# Reshaping a minibinder for a Fusarium RNase III domain-containing protein

The surface this minibinder covers is a patchwork of helices, strands and loops on an RNase III domain-containing protein from Fusarium. The chain shown may be just one domain of that protein.

Target sequence: MDFSSGFGPKVSQCEAIIGYCFNSKVLCAEALNAAADSKSVYILDGILQRMPKNDRLAVYGDSAAAFYLCSIWVQRGLDKHCWTMLRHDLISNENLARVGMEYGLHACINVNGGTVQVTPGMVATAVEAILGAVERDGGHDTLARVMAHLGLTQHALLSLIGCELLT

The binder has 89 residues, arranged in four helices and a short strand.

Starting binder sequence: MTKEEKEELVEALVEGSREFLAEDIEEGAPEEEIERWEEILELAEDEEKREVMGEVLNSYSEENPDVAHNLDDFLRDTAEFLEERKKNQ

The predicted pose of the binder on its target:
Amino acid sequence: MDFSSGFGPKVSQCEAIIGYCFNSKVLCAEALNAAADSKSVYILDGILQRMPKNDRLAVYGDSAAAFYLCSIWVQRGLDKHCWTMLRHDLISNENLARVGMEYGLHACINVNGGTVQVTPGMVATAVEAILGAVERDGGHDTLARVMAHLGLTQHALLSLIGCELLT
Amino acid sequence: MTKEEKEELVEALVEGSREFLAEDIEEGAPEEEIERWEEILELAEDEEKREVMGEVLNSYSEENPDVAHNLDDFLRDTAEFLEERKKNQ
């Protein structure tokens, strides 16, 4: 049977793209969920649960990614201008949407009714939520690895050579 | 999945839908959200339709058993499967 609505293939595809297999598939499914709160459910241990939209997980993910980048920024002794550049260049909505589309994560997003077009804003939010889910499921080290896999830590200011040149 | 396992998924969906319907009515949820729960519960009153619901849920769960479903898509997929059964009778 070819049913269009399962999150399972989208979760599996997301895991392949980011190079991480979730311990909690439900966390990944939440991160991919751009549909309204009232439209998605899951069954865990025989009990129906509401699947929230990814908004809160995206807030968490933006904070976790920023915290990780900020920890490197502090360690390297970079100034506040460098922080503004790092945050904008790596985890702005514009760059997250670009990365999400380039890697194909936009195809993994669950949307309302299948008639809603996936927007760059939805892609950016989903990428943030995916990073949040990764951190919650696998911790800081796993988040760092996934961010590197997605190119979200590739910046001249974060390289050993680039850091020395800027100071 | 076995027939018993599919029925357990349908029962979980039905019981949860009944509970969420009651919650949404109490909280004054929009009419369309209430109607969606009612549609699920109405399908479950028919033995053949319950069987189809189980087949659809089984399909969703084969790759990732604990993974979510979109309710609008579930209702559409169930309707499509029921139509296919009528064509094959």
């Amino acid at each position: 049977m070819d049913f269009s609505s399962g999150f399972g293939p989208k979760v599996s595809q997301c895991e392949a793209i980011i190079g991480y297999c979730f311990n909690s598939k439900v966390l990944c499914a939440e991160a991919l969920n751009a549909a309204a709160d009232s439209k998605s459910v899951y069954i865990l241990d025989g009990i129906l649960q509401r699947m929230p939209k990814n908004d809160r997980l995206a807030v968490y993910g933006d904070s976790a990614a920023a915290f990780y980048l900020c920890s490197i920024w502090v360690q390297r002794g970079l100034d506040k201008h460098c922080w503004t550049m790092l945050r904008h260049d790596l985890i702005s909505n514009e760059n997250l949407a670009r990365v999400g589309m380039e890697y194909g994560l936009h195809a993994c997003i669950n949307v309302n009714g299948g008639t809603v077009q996936v927007t760059p804003g939805m892609v950016a939010t989903a990428v943030e939520a995916i990073l949040g889910a990764v951190e919650r499921d696998g911790g800081h080290d796993t988040l760092a690895r996934v961010m590197a896999h997605l190119g979200l830590t590739q910046h001249a200011l974060l390289s050993l050579i680039g850091c020395e040149l800027l100071t | 999945m076995t027939k018993e396992e599919k029925e357990e998924l349908v029962e979980a969906l039905v019981e949860g839908s009944r509970e969420f319907l009651a919650e949404d009515i109490e909280e004054g949820a929009p009419e369309e959200e209430i109607e969606r729960w009612e549609e699920i519960l109405e399908l479950a009153e028919d033995e053949e339709k319950r069987e189809v619901m189980g087949e659809v849920l089984n399909s969703y769960s084969e790759e990732n058993p604990d993974v979510a479903h979109n309710l609008d898509d579930f209702l559409r997929d169930t309707a499509e499967f029921l139509e296919e059964r009528k064509k094959n009778q």

All structures and binding effects here come from computational prediction, with no laboratory test behind them. At each step, a script makes one or more replacements in the baseline, the best design so far.

## Step 1: p.Ala68Leu

Ala68, on the binder's strand, touches target Phe7, Tyr42 and Met51 and shares a backbone hydrogen bond with Phe7. With leucine there, predicted binding is about the same, and the baseline stays. Leucine keeps only the Tyr42 contact, so its extra bulk seems to add no grip.

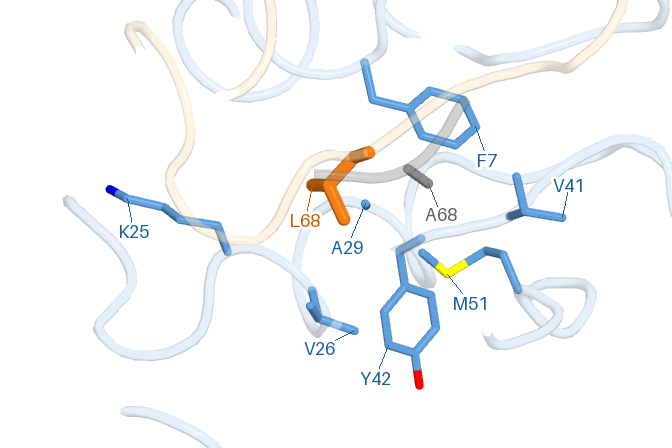
The p.Ala68Leu replacement near target Phe7, Tyr42 and Met51, with the old side chain gray, the new one orange and target residues blue. Throughout, dashed lines are the polar contacts of just the one model drawn; only those that persist from model to model count as bonds in the text.

## Step 2: p.Phe81Leu

Phe81, in the binder's fourth helix, rests on target Met1 and Phe3. Leucine gives a comparable predicted binder and is not kept. It touches the same residues, suggesting that the ring is dispensable here.

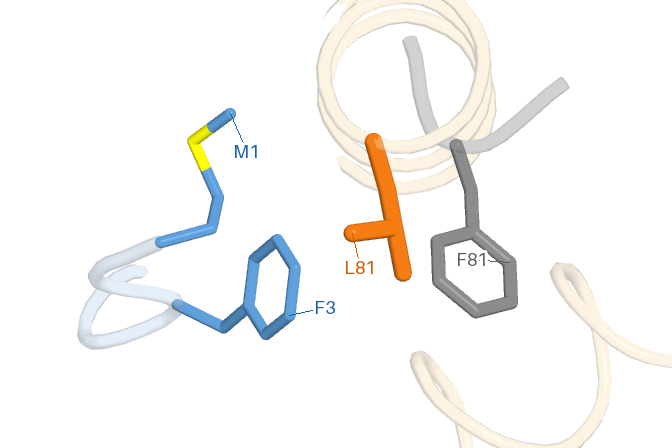
The p.Phe81Leu site with target Met1 and Phe3.

## Step 3: p.Ala12Lys + p.Phe20Gln + p.Asp77Leu

In the binder's first helix, Ala12 meets target Ile43 and Gly46, while Phe20 lies against target Leu48, Gln49 and Arg50. Asp77, in the fourth helix, touches target Phe3 and hydrogen-bonds to Ser5.

The variant is predicted to bind far more weakly and is dropped. Its position on the target is too uncertain to describe contacts. Putting polar side chains into nonpolar packing sites is a plausible cause, but no replacement is isolated.

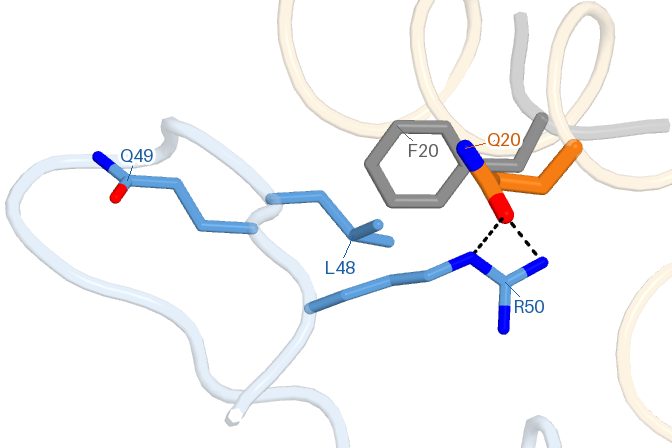
The p.Phe20Gln site with target Leu48, Gln49 and Arg50.

## Step 4: p.Leu9Ile + p.Phe20Lys + p.Val56Ile

Binder Phe20 changes again, alongside first-helix Leu9, which touches target Ile43, and third-helix Val56, which touches target Phe3. The result is a much poorer predicted binder, also discarded. Again no reliable arrangement emerges. This step and the previous one both remove the Phe20 ring, making its loss a suspect, though an unproven one.

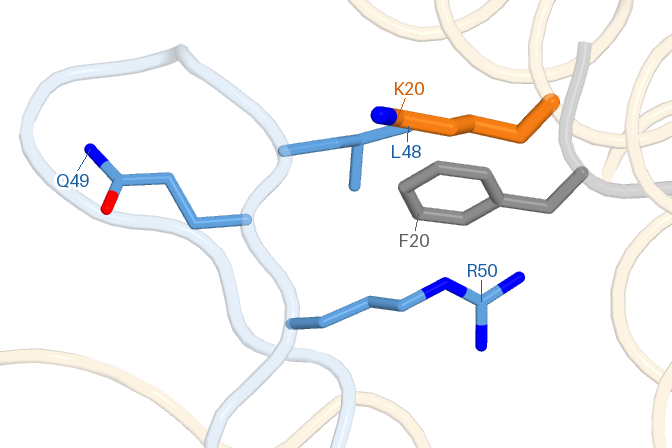
The p.Phe20Lys site with target Leu48, Gln49 and Arg50.

## Step 5: p.Asp77Ser

Binder Asp77, the partner of target Phe3 and Ser5, now changes alone. Predicted binding holds steady, and aspartate stays. Serine loses the hydrogen bond and only grazes Phe3, so those interactions probably contribute little.

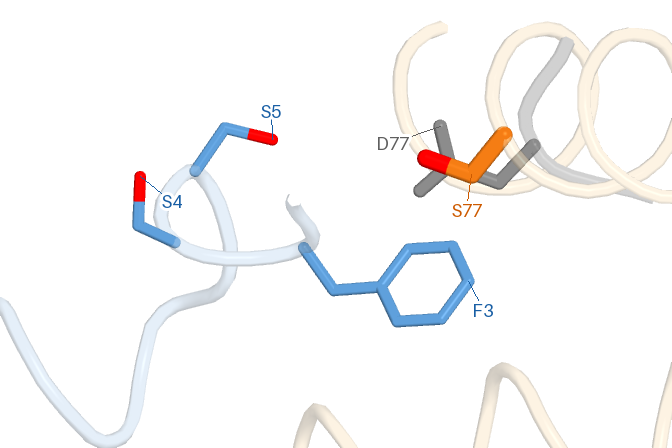
The p.Asp77Ser site with target Phe3, Ser4 and Ser5.

## Step 6: p.Gly16Ala

Gly16, in the binder's first helix, just brushes target Leu48. Adding a methyl group is predicted to impair binding, so glycine remains. Alanine presses against Leu48, the binder shifts, and its Leu9 and Ala12 both lose hold of target Ile43. Glycine likely leaves room for the helix to sit close.

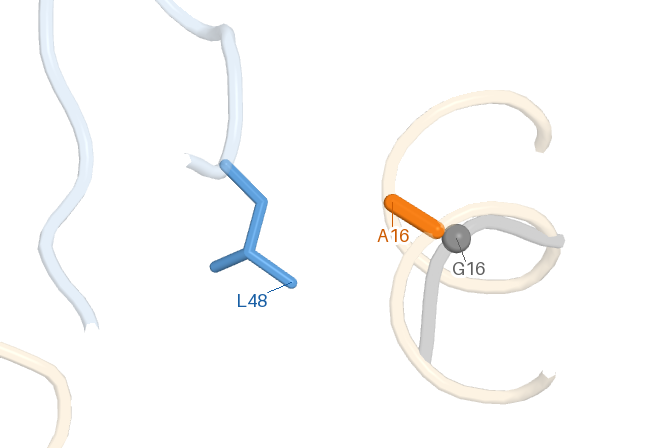
The p.Gly16Ala site with target Leu48, the old binder superimposed on the new pose.

## Step 7: p.His69Ile

His69, on the binder's strand, pairs with target Val41 through a backbone hydrogen bond. The isoleucine variant is predicted to bind more tightly and becomes the baseline.

Isoleucine preserves that bond and adds packing against target Val41 and Ile43. Nearby, binder Val67 gains a backbone bond to Ile43, while binder Asn64 lets go of target Gly8 and Ser12. Beta-branched, nonpolar side chains favor strands, so isoleucine plausibly supports the pairing while covering its hydrophobic neighbors.

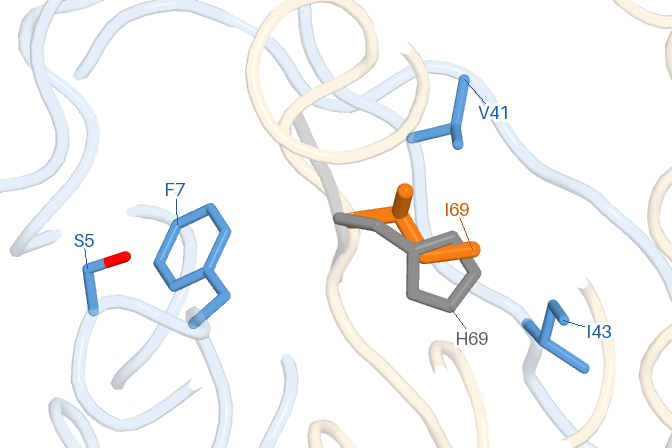
The p.His69Ile site with target Phe7, Val41 and Ile43.

## Step 8: p.Ala12Leu + p.Glu62Ala + p.Asp73Ile

Binder Ala12 sits against target Ile43 and Gly46. Glu62, in the binder's third helix, touches target Pro9 and hydrogen-bonds to Ser12, while Asp73, in its fourth, skims target Asn110 and Gly113.

This combination is a poorer predicted binder and is set aside. Leu12 finds no new partners, Ala62 has no lasting contact, and Ile73 stays marginal. Lost glutamate contacts or crowding at position 12 could be responsible.

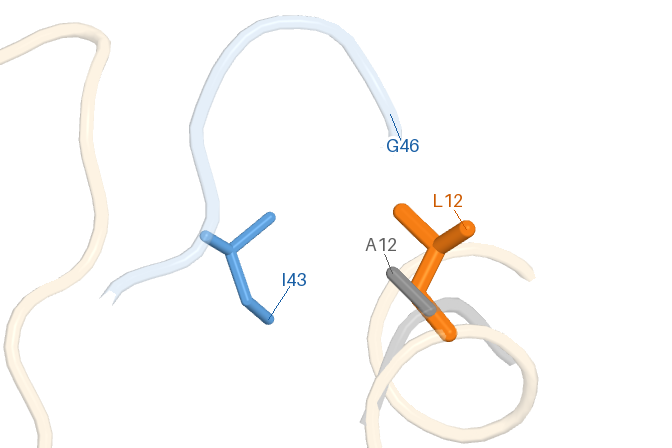
The p.Ala12Leu site with target Ile43 and Gly46.

## Step 9: p.Ser61His

Ser61, in the binder's third helix, has no consistent contact with the target. Histidine is predicted to impair binding and is not retained. It has no steady partner either, although binder Asp66 loses its packing against target Tyr42 and Leu44. Direct contacts do not explain this result.

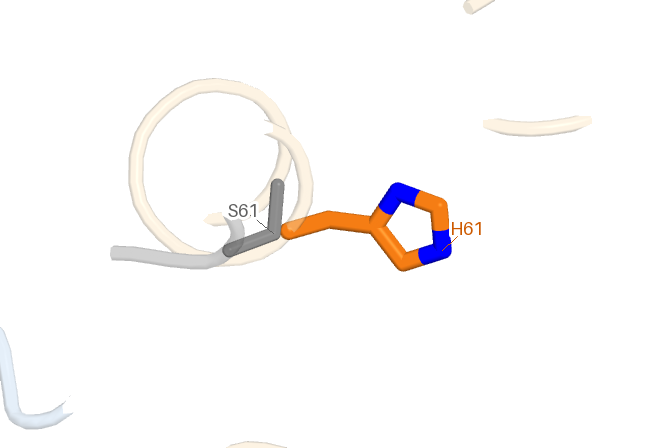
The p.Ser61His site, with no target residue near enough to draw.

## Step 10: p.Glu62Leu + p.Asn70Thr + p.Phe81Tyr

Asn70, on the binder's strand, hydrogen-bonds to target Asn110 and the backbone of Val111. Binder Glu62 meets target Pro9 and Ser12, and binder Phe81 meets target Met1 and Phe3. Predicted binding hardly changes, and the baseline stands.

Leu62 reaches a largely nonpolar patch formed by target Phe7, Val11, Lys25, Val26 and Ala29. Thr70 bonds to target Ser40 instead, and Tyr81 keeps the existing partners. Gains and losses may cancel.

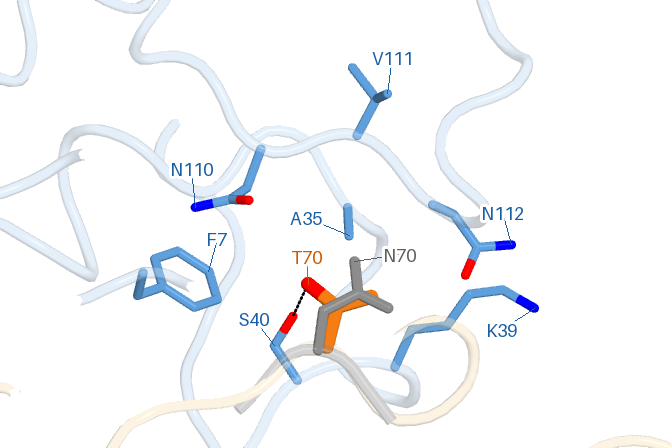
The p.Asn70Thr site with target Ser40, Asn110 and Val111.

## Step 11: p.Ala68Phe

In this baseline, binder Ala68 touches target Phe7 and Tyr42. Phenylalanine leaves predicted binding about level and is not adopted. Its ring additionally reaches target Val11, Lys25, Val26, Ala29 and Met51, but binder Asp66 loses its packing against target Tyr42 and Leu44, perhaps offsetting the gain.

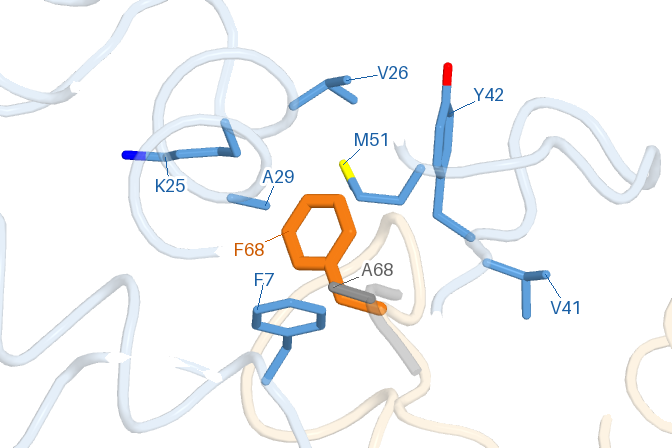
The p.Ala68Phe site with target Phe7, Lys25, Val26, Ala29 and Tyr42.

## Step 12: p.Phe20Tyr + p.Arg76Gln + p.Asp77Val

Binder Phe20 covers target Leu48 through Arg50. In the binder's fourth helix, Arg76 grazes target Ser5 and Asp77 touches target Phe3. Together the replacements are predicted to impair binding, and none is kept.

Tyr20 adds a hydrogen bond to the Arg50 backbone, Gln76 has no stable contact, and Val77 still meets Phe3. Binder Glu23 loses its salt bridge to Arg50, which may outweigh the added bond.

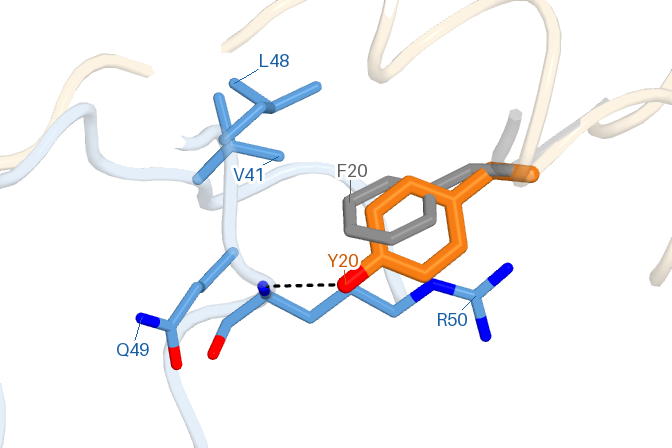
The p.Phe20Tyr site with target Leu48, Gln49 and Arg50.

## Step 13: p.Glu62Phe + p.Asp72Glu + p.Asp73Gly

Binder Glu62 contacts target Pro9 and Ser12. In the binder's fourth helix, Asp72 forms a salt bridge with target Lys39, and Asp73 lightly touches target Asn110 and Gly113. The variant is a similar predicted binder, leaving the baseline in place.

Phe62 settles against target Gly8, Lys25 and Val26, Glu72 keeps the bridge and bonds to Gly113, and Gly73 brushes target Ser5. Lost packing against target Tyr42 may balance these additions.

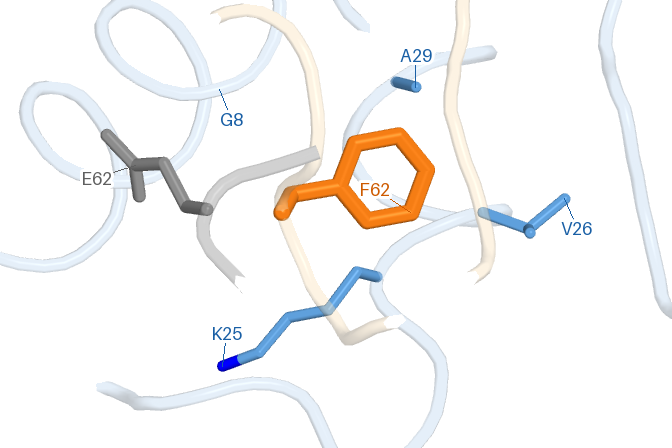
The p.Glu62Phe site with target Gly8, Lys25 and Val26, the old binder superimposed on the new pose.

## Step 14: p.Glu63Val + p.Asp66Asn + p.Ala68Phe

Glu63, in the binder's third helix, has no steady target partner. Asp66, in the following loop, touches target Tyr42 and Leu44 and bonds to the backbone of target Asp45, bringing like charges together. Binder Ala68 meets target Phe7 and Tyr42. The trio is predicted to improve binding and is carried forward.

Val63 rests on target Gly8 and Pro9, neutral Asn66 makes a backbone bond with target Ile43, and Phe68 spreads across the patch around target Phe7 and Val26. Since phenylalanine alone makes little difference in step 11, the gain appears to need at least one companion, perhaps through added packing or relief of charge repulsion.

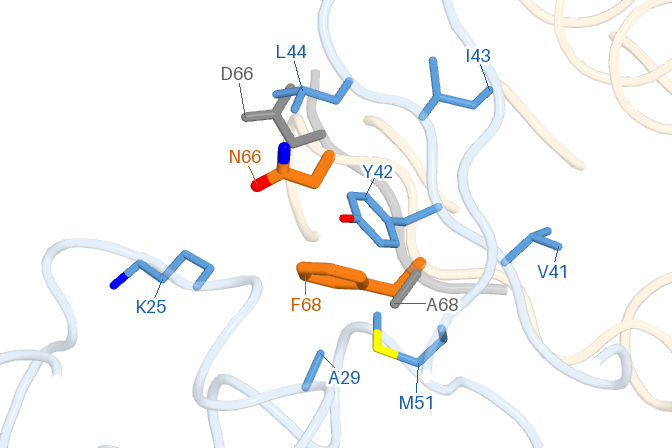
The p.Ala68Phe + p.Asp66Asn sites with target Lys25, Ala29, Tyr42, Ile43 and Leu44.

## Step 15: p.Ser17Leu + p.Phe68Met + p.Leu71Ile

Ser17, in the binder's first helix, skims target Leu48, and binder Phe68 occupies the nonpolar patch. Leu71, in the fourth helix, lies against target Lys39 and Val41. This variant is predicted to bind more weakly and is dropped.

Leu17 makes fuller contact with Leu48, but Met68 misses target Gly8, Val11, Tyr42 and Met51, and Ile71 loses Val41. Thinner packing around the strand is a likely cause.

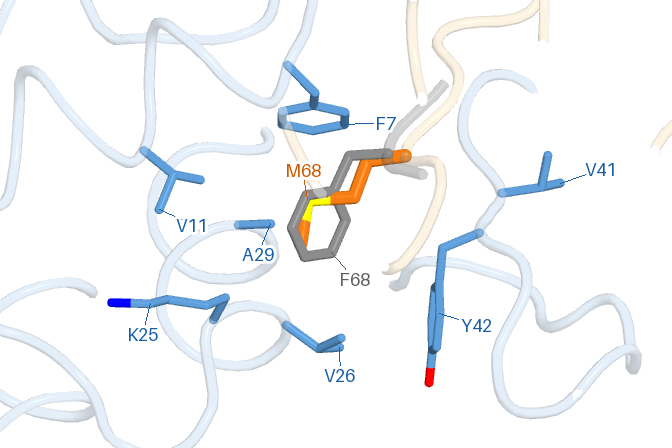
The p.Phe68Met site with target Phe7, Lys25, Val26 and Ala29.

## Step 16: p.Phe20Trp

Binder Phe20, lying over target Leu48, Gln49 and Arg50, receives a larger ring. That yields a poorer predicted binder, so phenylalanine stays. Tryptophan also reaches target Val41, but binder Glu23 and Asp24 lose their salt bridges to Arg50. The bulk probably disrupts this charge pairing.

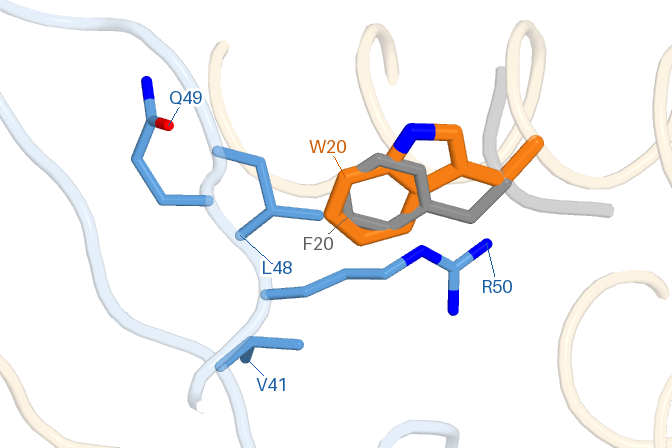
The p.Phe20Trp site with target Val41, Leu48, Gln49 and Arg50.

## Step 17: p.Leu9Met

Binder Leu9 now makes only glancing contact with target Ile43. Methionine leaves predicted binding essentially unchanged and is not kept. Its contact is just as faint, suggesting a peripheral position.

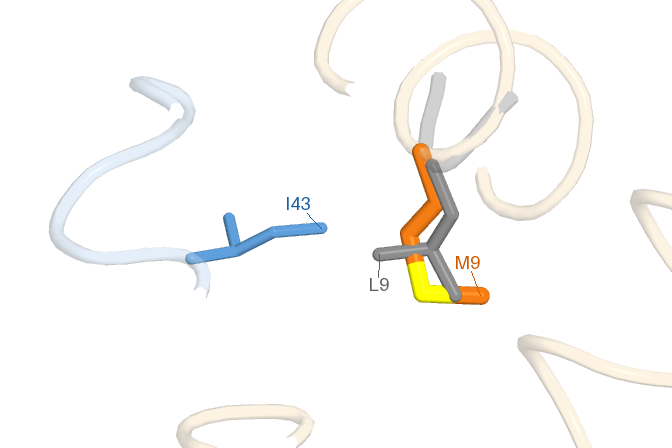
The p.Leu9Met site with target Ile43.

## The resulting design: p.Glu63Val + p.Asp66Asn + p.Ala68Phe + p.His69Ile

The best design combines steps 7 and 14. It is predicted to bind far more tightly than the starting binder, with a confidently modelled interface.

Final binder sequence: MTKEEKEELVEALVEGSREFLAEDIEEGAPEEEIERWEEILELAEDEEKREVMGEVLNSYSEVNPNVFINLDDFLRDTAEFLEERKKNQ

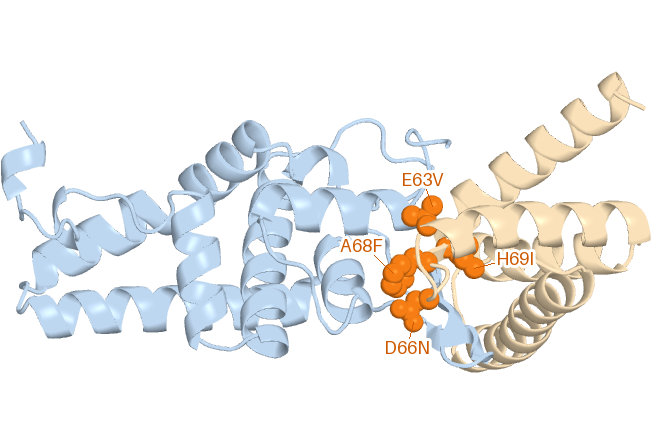
The whole final complex, with the target pale blue, the binder pale orange and side chains that differ from the start as orange spheres.

## What this target wants

The predictions favor backbone pairing with target Lys39, Val41 and Ile43, supplied by binder Leu71, Ile69 and Asn66. A nonpolar, beta-branched residue at binder position 69 has the clearest individual support. Valine at 63, neutral asparagine at 66 and phenylalanine at 68 are favored as a group, with the ring covering the patch around target Phe7, Val26 and Tyr42. Polar binder Asn70 and Asp72 add hydrogen bonds to the target loop spanning Asn110 to Gly113.

On the binder's first helix, the predictions favor glycine at 16 and phenylalanine at 20, with acidic residues at 23 and 24 facing target Arg50. They disfavor added bulk at 16 or 20, and every variant with a polar group at 20 also fares worse, though always alongside other replacements. Extra contacts alone do not ensure tighter predicted binding, so avoid gaining them at the expense of the Arg50 salt bridges or the packing around the strand.